Our target is the PASTA domain of the probable serine/threonine-protein kinase PknB from Bifidobacterium longum.

Here is its sequence: GKEKVAVPNITAGTDYVTAELMLKAVGLKAQANGPTGSTAVVVSINPGAGSQVDAGSTVTITTKA

And here is the starting antibody Fv, numbered sequentially along each chain: VH: QVQLVQSGAEVKKPGASVKVSCKGSGYTLTSYQIHWVRQAPGQRLEWIGEIIPKVGLAKYNQKFKGRVTLTVDISASTAYMELSSLRSEDTAVYYCARGAIEGYSYAFDIWGQGTLVTVSS VL: DVVMTQSPLSLPVTPGEPASISCRSSQSLQDNDGYNKLNWYLQKPGQSPQLLIYGASNRASGVPDRFSGSGSGTDFTLKISRVEAEDVGVYYCMQNFYSPPTFGQGTKVEIK

Modelled complex:
């Protein structure tokens, strides 16, 4: 059956690469909305931190440079 | 019962390093993040960083980046914080804390007892 | 960094009377789903901090119902309906919505 996973607490200002790795560490996928280069930081995530989602679900990370 | 037990107090000279341990018991270490927070005398609490034990991924407060290293030994259920190039301003009680999801929120629900690090010449 | 400002910084109280502590953040702590990423901790004398309130208004396990949290966005309040001797200590608000997480200055509650 599908396992539920809580979206990690990825705070605004976290660099994108770290945010992507945080999601992957709990079995979630990242999809960027915005830049993903070395200066990109998180503006927001959807679904938000603490949301219970199915393992393998995608969390959208809105970014800025 | 769930608890975090830290290593004992340390006295260090400026320029030295300190490594504080934080052993978790009564829960599965890899299911939670470990945060490190310090409190200098008479000062507010200050977040140092966090580590995701399952993958060893650390995130640092930029104030401490380059001087702090967070690690974990999963088999020993123990997290470590190493702070290098110590200064007198680093004199503080250092806490480890477990990060947990409560509903739609994230909080430090279990704290270690604290480790006093004194840096003096 | 997001600045968390508490008032008052010192709060002498008579046992049995109410207490109220304000916390203001320099940026909104409300996420897109309406959740406020604001926690309250109590550090009793000689102890490590303990979680009181998470998500601005939810009591942590084992916390008496005389403690309540409220507020949203940038303005938050912790209330103790009737202060007891065991409630003395320093109360901290903390935001974990922005990197790095940051704490308020603390409010020292003491019996007068």

Every structure and every effect on binding that we discuss is computed rather than measured.

## Step 1: Heavy 52

We begin with heavy Ile52Val, in CDR-H2, and predicted affinity is far lower. The isoleucine rests against Met22 and Ala25 on the target's helix. With valine, one carbon shorter, the antibody can no longer be placed reliably. Perhaps that extra reach matters, but we have no trustworthy new contacts to check. The starting design remains the incumbent, our best so far.

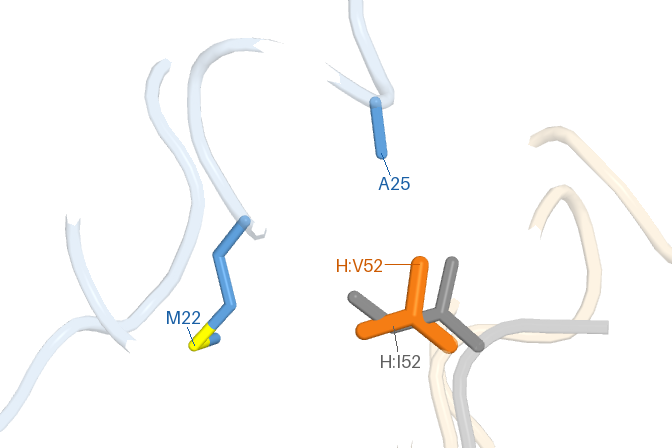
Heavy Ile52Val is shown beside target Met22 and Ala25, with the old side chain gray, the new one orange and target residues blue. Dashes in these pictures mark polar contacts in a single prediction; a bond that most other predictions lack is treated as absent in the text.

## Step 2: Light 31

Next comes light Asp31Tyr, in CDR-L1, which ranks about the same. The aspartate has no steady partner, whereas the tyrosine lies against target Ser44, Ile45 and Gly48 and hydrogen-bonds to the Ile45 backbone. Contacts elsewhere are reshuffled, with heavy Lys59 no longer packing against target Thr14. So notice that new contacts need not improve a design. We keep the incumbent.

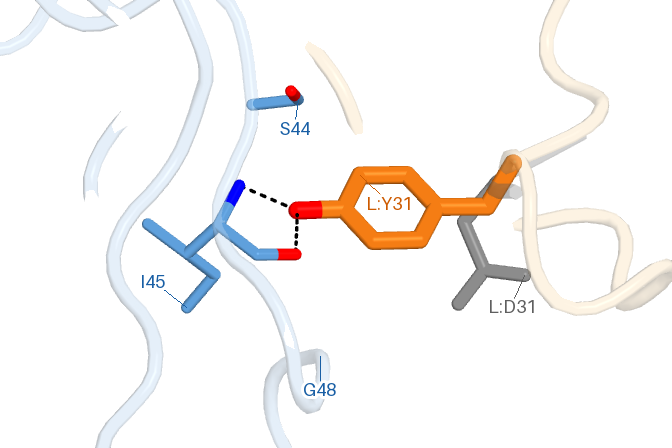
Light Asp31Tyr appears with target Ser44, Ile45 and Gly48.

## Step 3: Heavy 104, light 97 and 99

Now take heavy Tyr104Gly, light Phe97Arg and light Ser99Asn together. Computed binding probably goes down. In CDR-H3, glycine gives up the ring that rests on target Ser51. Both CDR-L3 positions keep their backbone hydrogen bonds to target Ala12, as main-chain bonds can when side chains change. The missing ring could be the cost, but we cannot separate the three edits, and none is kept.

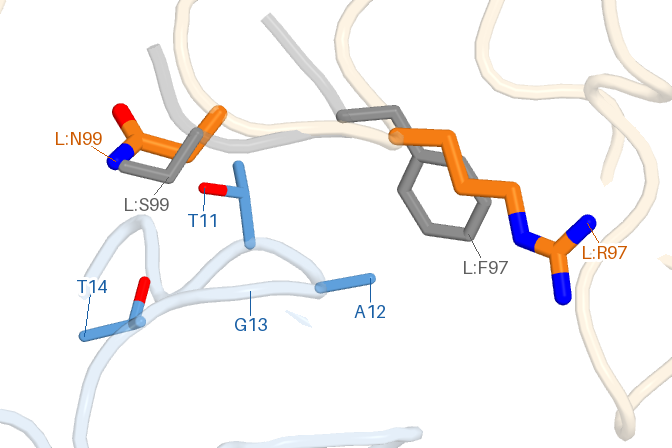
Light Ser99Asn and Phe97Arg are drawn with target Thr11, Ala12, Gly13 and Thr14.

## Step 4: Heavy 50 and 104, light 98

Heavy Glu50Val, heavy Tyr104Leu and light Tyr98His, as a group, are strongly disfavored by the calculation. In the incumbent, heavy Glu50 grazes target Met22, heavy Tyr104 meets target Ser51, and light Tyr98 meets target Ala12. The edited antibody has no dependable docking arrangement, so contacts cannot tell us which change is responsible. All three are dropped.

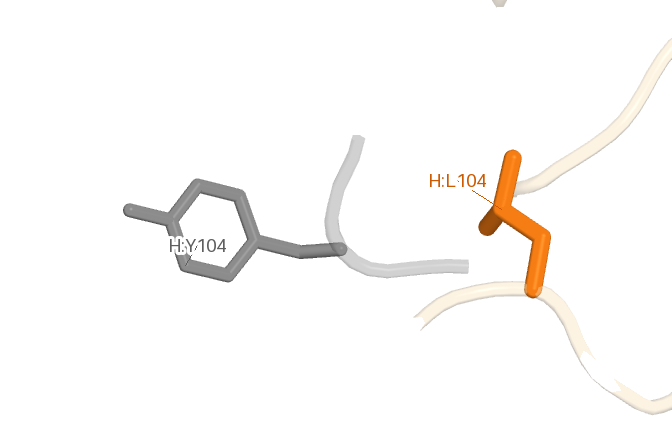
Heavy Tyr104Leu is shown with the old binder laid onto the new pose, and no target residue near enough to draw.

## Step 5: Heavy 103

With heavy Gly103His, the design ranks far worse. This CDR-H3 glycine only brushes target Gly50, yet replacing it leaves the binding position uncertain. Glycine fits tight spaces and permits unusual backbone angles, and the loop may need either property. The glycine stays.

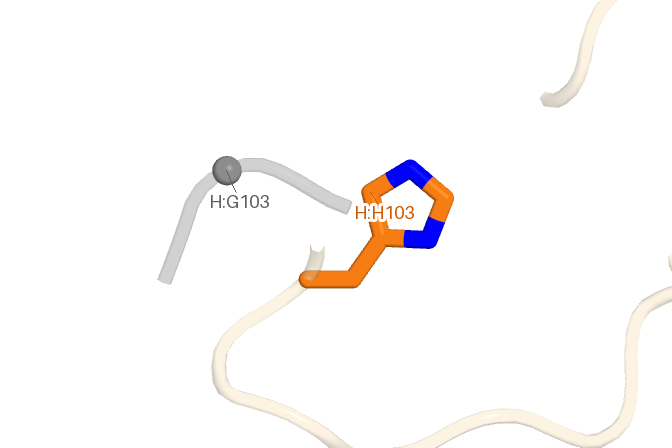
Heavy Gly103His is shown with the old binder overlaid on the new pose, and no target residue in range.

## Step 6: Heavy 55 and 99, light 31

Here we combine heavy Val55Ile, heavy Gly99Leu and light Asp31Tyr, and the modelled interaction gets much stronger. Heavy Ile55 sits on target Ala25, as the valine does. Heavy Leu99 just reaches target Asn9, where glycine has no steady contact, and light Tyr31 leans on target Ser44.

Now look at heavy Tyr106, which is unedited. It gains a hydrogen bond to the backbone of target Val7 and packing against target Pro8 and Ala49, while heavy Ile101 lets go of target Ala6. That suggests CDR-H3 is better seated. Light Asp31Tyr alone is neutral, and neither heavy edit is tested alone, so the credit belongs to the set. All three enter the new incumbent.

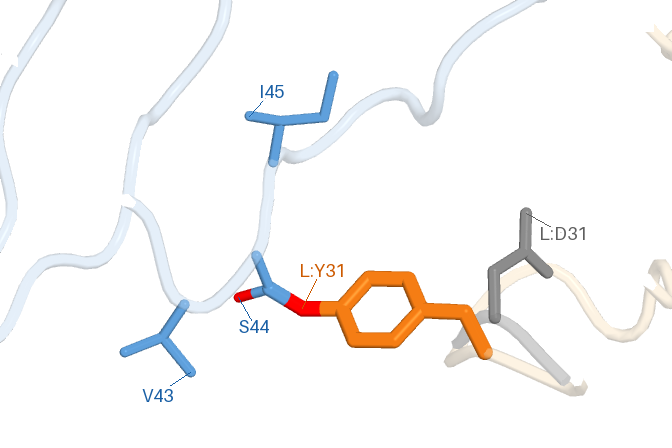
Light Asp31Tyr is seen alongside target Val43, Ser44 and Ile45.

## Step 7: Heavy 104

On that background we make heavy Tyr104Arg, and predicted affinity is slightly higher. Tyrosine packs against target Ser51, while arginine hydrogen-bonds to it. A long, flexible donor plausibly suits a serine hydroxyl, though the gain is small. The arginine is carried forward.

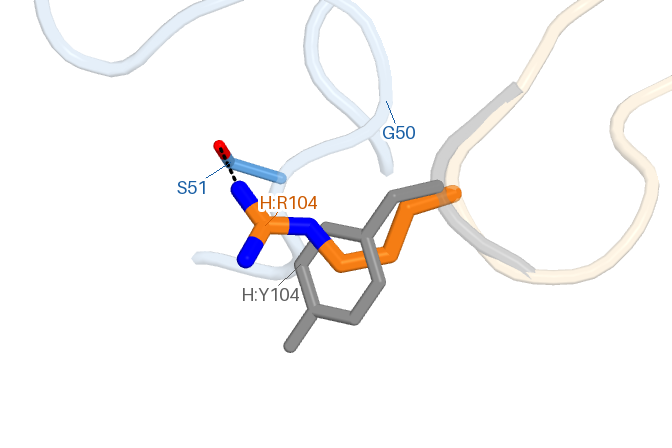
Heavy Tyr104Arg appears with target Gly50 and Ser51.

## Step 8: Light 101

What about light Pro101Leu, in CDR-L3? Computed binding goes up. Proline makes no consistent contact, and leucine only skims target Thr11. Nearby, light Phe97 gains packing on target Ala12, although light Asn96 loses its backbone hydrogen bond to target Asn9 and heavy Tyr106 its packing on target Val7. These trades do not clearly explain the gain; removing proline may let the loop settle differently. Leucine joins the incumbent.

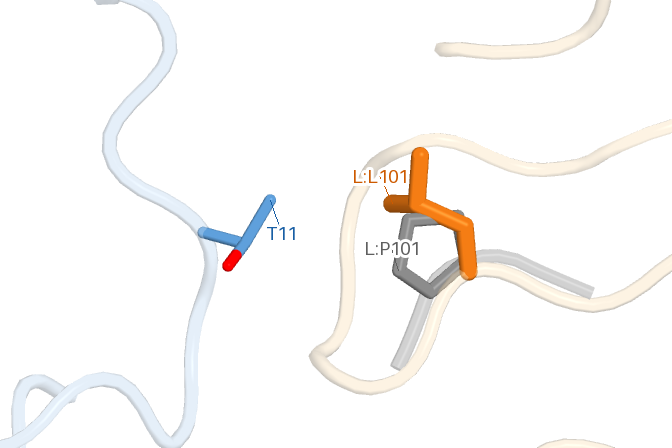
Light Pro101Leu is drawn next to target Thr11.

## Step 9: Heavy 104

Heavy Arg104Tyr restores the original residue, and the ranking is essentially unchanged. The hydrogen bond to target Ser51 goes, and the ring lies against target Ser51 and Gln52. In this background, packing and hydrogen bonding seem about equally useful here. The incumbent keeps arginine.

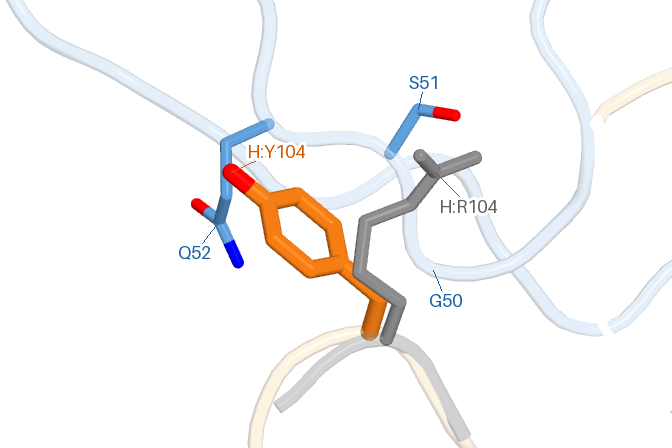
Heavy Arg104Tyr is shown with target Gly50, Ser51 and Gln52.

## Step 10: Light 35

Light Tyr35Lys leaves predicted affinity about where it is. Neither residue at this CDR-L1 position holds a steady contact. Around it, changes may cancel: light Asn32 gains a hydrogen bond to target Ser44, for example, while light Lys37 loses one to target Ala49. We stay with tyrosine.

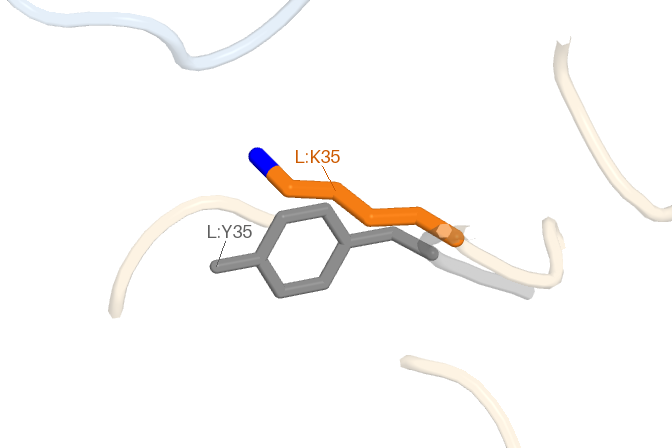
Light Tyr35Lys is shown, with no target residue close enough to draw.

## Step 11: Heavy 50

Back in CDR-H2, we try heavy Glu50Met, and computed binding holds level. Glutamate hardly reaches target Met22, whereas methionine packs against it, a natural nonpolar pairing. But light Tyr31 loses its packing on target Ser44, which may offset any benefit. The edit is not kept.

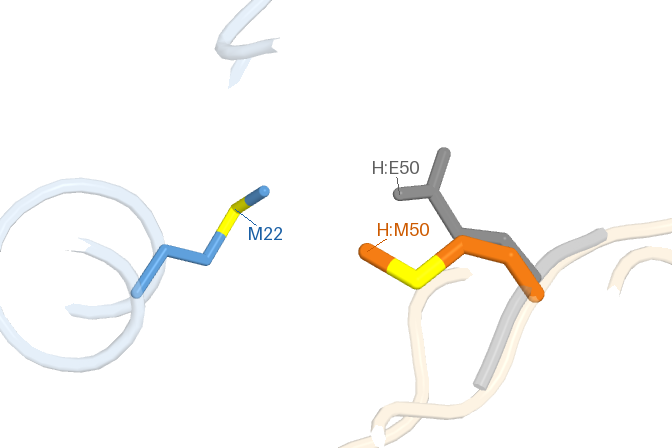
Heavy Glu50Met appears beside target Met22.

## Step 12: Heavy 106

With heavy Tyr106Asn, the modelled interaction gets much weaker. Consider how much this tyrosine does: it hydrogen-bonds to the backbone of target Val7 and packs against target Pro8, Asn9, Ala49 and Gly50. Asparagine retains only Asn9 and Ala49 as partners, adding a hydrogen bond to the Ala49 backbone. It seems too small to cover both stretches of the target as the ring does. Tyrosine stays.

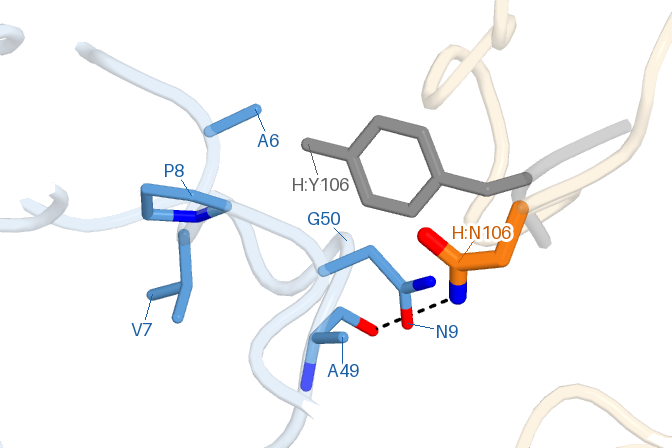
Heavy Tyr106Asn is drawn among target Ala6, Val7, Pro8, Asn9, Ala49 and Gly50.

## Step 13: Light 37

Light Lys37Leu, in CDR-L1, ranks far worse. Lysine donates a hydrogen bond to the backbone of target Ala49. Leucine's side chain cannot, and merely grazes target Asn9. Heavy Ile101 and Tyr106 also lose their packing on target Gly50 and Pro8, respectively, so the lysine may help position the neighboring loop too. The incumbent stands.

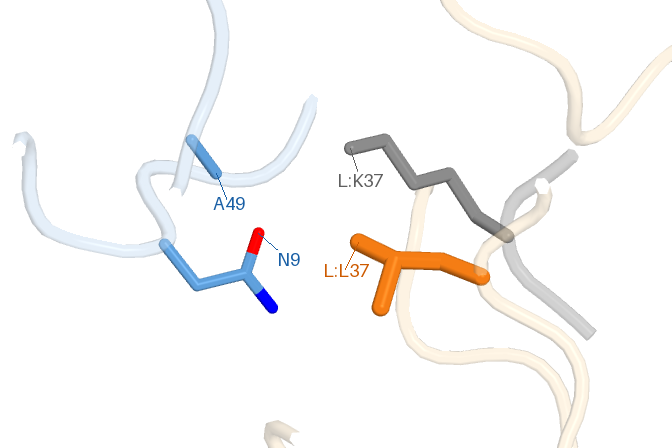
Light Lys37Leu is seen with target Asn9 and Ala49.

## Step 14: Heavy 104

Heavy Arg104Glu reverses a charge, and the calculation disfavors it. Arginine both bonds to and packs against target Ser51, while glutamate only brushes target Ala49 and Gly50. Heavy Lys54 and light Lys37 also lose hydrogen bonds to the target backbone. Since neutral tyrosine does about as well as arginine, lost contact is a likelier explanation than a need for positive charge. We keep arginine.

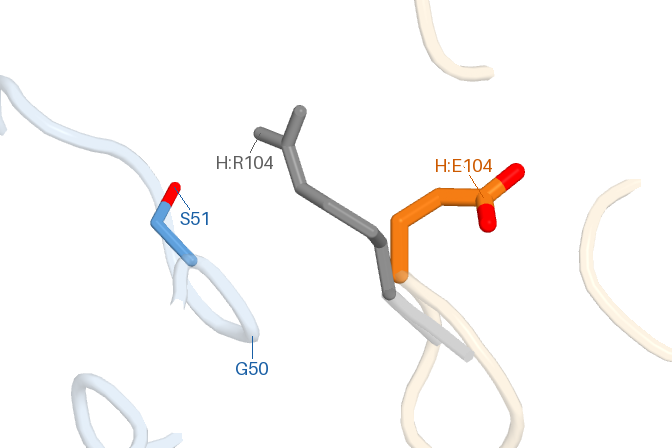
Heavy Arg104Glu appears with target Gly50 and Ser51.

## Step 15: Heavy 52 and 106, light 99

Put heavy Ile52Trp, heavy Tyr106Thr and light Ser99Leu together, and predicted affinity is far lower. Tryptophan extends the contact with target Met22 to target Pro8, Ala25 and Val26. Leucine keeps the backbone bond to target Ala12 and adds packing on target Thr11. Threonine, however, trades the tyrosine's whole network for a faint touch on target Asn9, and the antibody shifts on the target. Losing the ring is a plausible cause, given step 12, but it is not isolated here. None of these edits is kept.

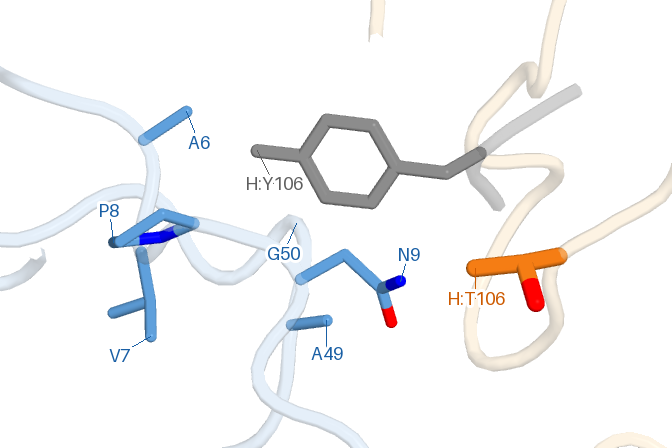
Heavy Tyr106Thr is drawn among target Ala6, Val7, Pro8, Asn9, Ala49 and Gly50.

## What the predictions favor

The best design is the incumbent from step 8, which ranks far better than the start and has a confidently predicted interface. It carries heavy Val55Ile, Gly99Leu and Tyr104Arg, with light Asp31Tyr and Pro101Leu.

Here is its sequence: VH: QVQLVQSGAEVKKPGASVKVSCKGSGYTLTSYQIHWVRQAPGQRLEWIGEIIPKIGLAKYNQKFKGRVTLTVDISASTAYMELSSLRSEDTAVYYCARLAIEGRSYAFDIWGQGTLVTVSS VL: DVVMTQSPLSLPVTPGEPASISCRSSQSLQYNDGYNKLNWYLQKPGQSPQLLIYGASNRASGVPDRFSGSGSGTDFTLKISRVEAEDVGVYYCMQNFYSPLTFGQGTKVEIK

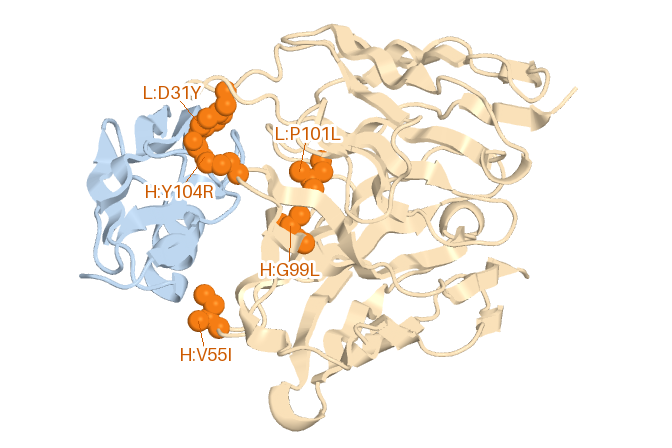
The whole final complex is shown with the target pale blue, the binder pale orange and side chains that differ from the start as orange spheres.

So what does this target want? The predictions favor close packing over its small residues and hydrogen bonds to its backbone. At the center, that means tyrosine at heavy 106, spanning target Val7 to Asn9 and Ala49 to Gly50, with a long donor, lysine, at light 37. At heavy 104, either arginine or tyrosine engages target Ser51.

Against the target's helix, the favored design places aliphatic side chains at heavy 52, 55 and 57. Along the target's loop, heavy Lys59 bonds to Thr11 and Thr14, while light 97 and 99 hold target Ala12 through their backbones. Heavy Ile55, heavy Leu99 and light Tyr31 are favored as a set, and light Leu101 as a single addition.

The calculations argue against shortening heavy Ile52, putting bulk at heavy Gly103, placing glutamate at heavy 104, shrinking heavy Tyr106 or making light Lys37 nonpolar. And they do not reliably reward an extra contact, so always look at what the rest of the interface gives up.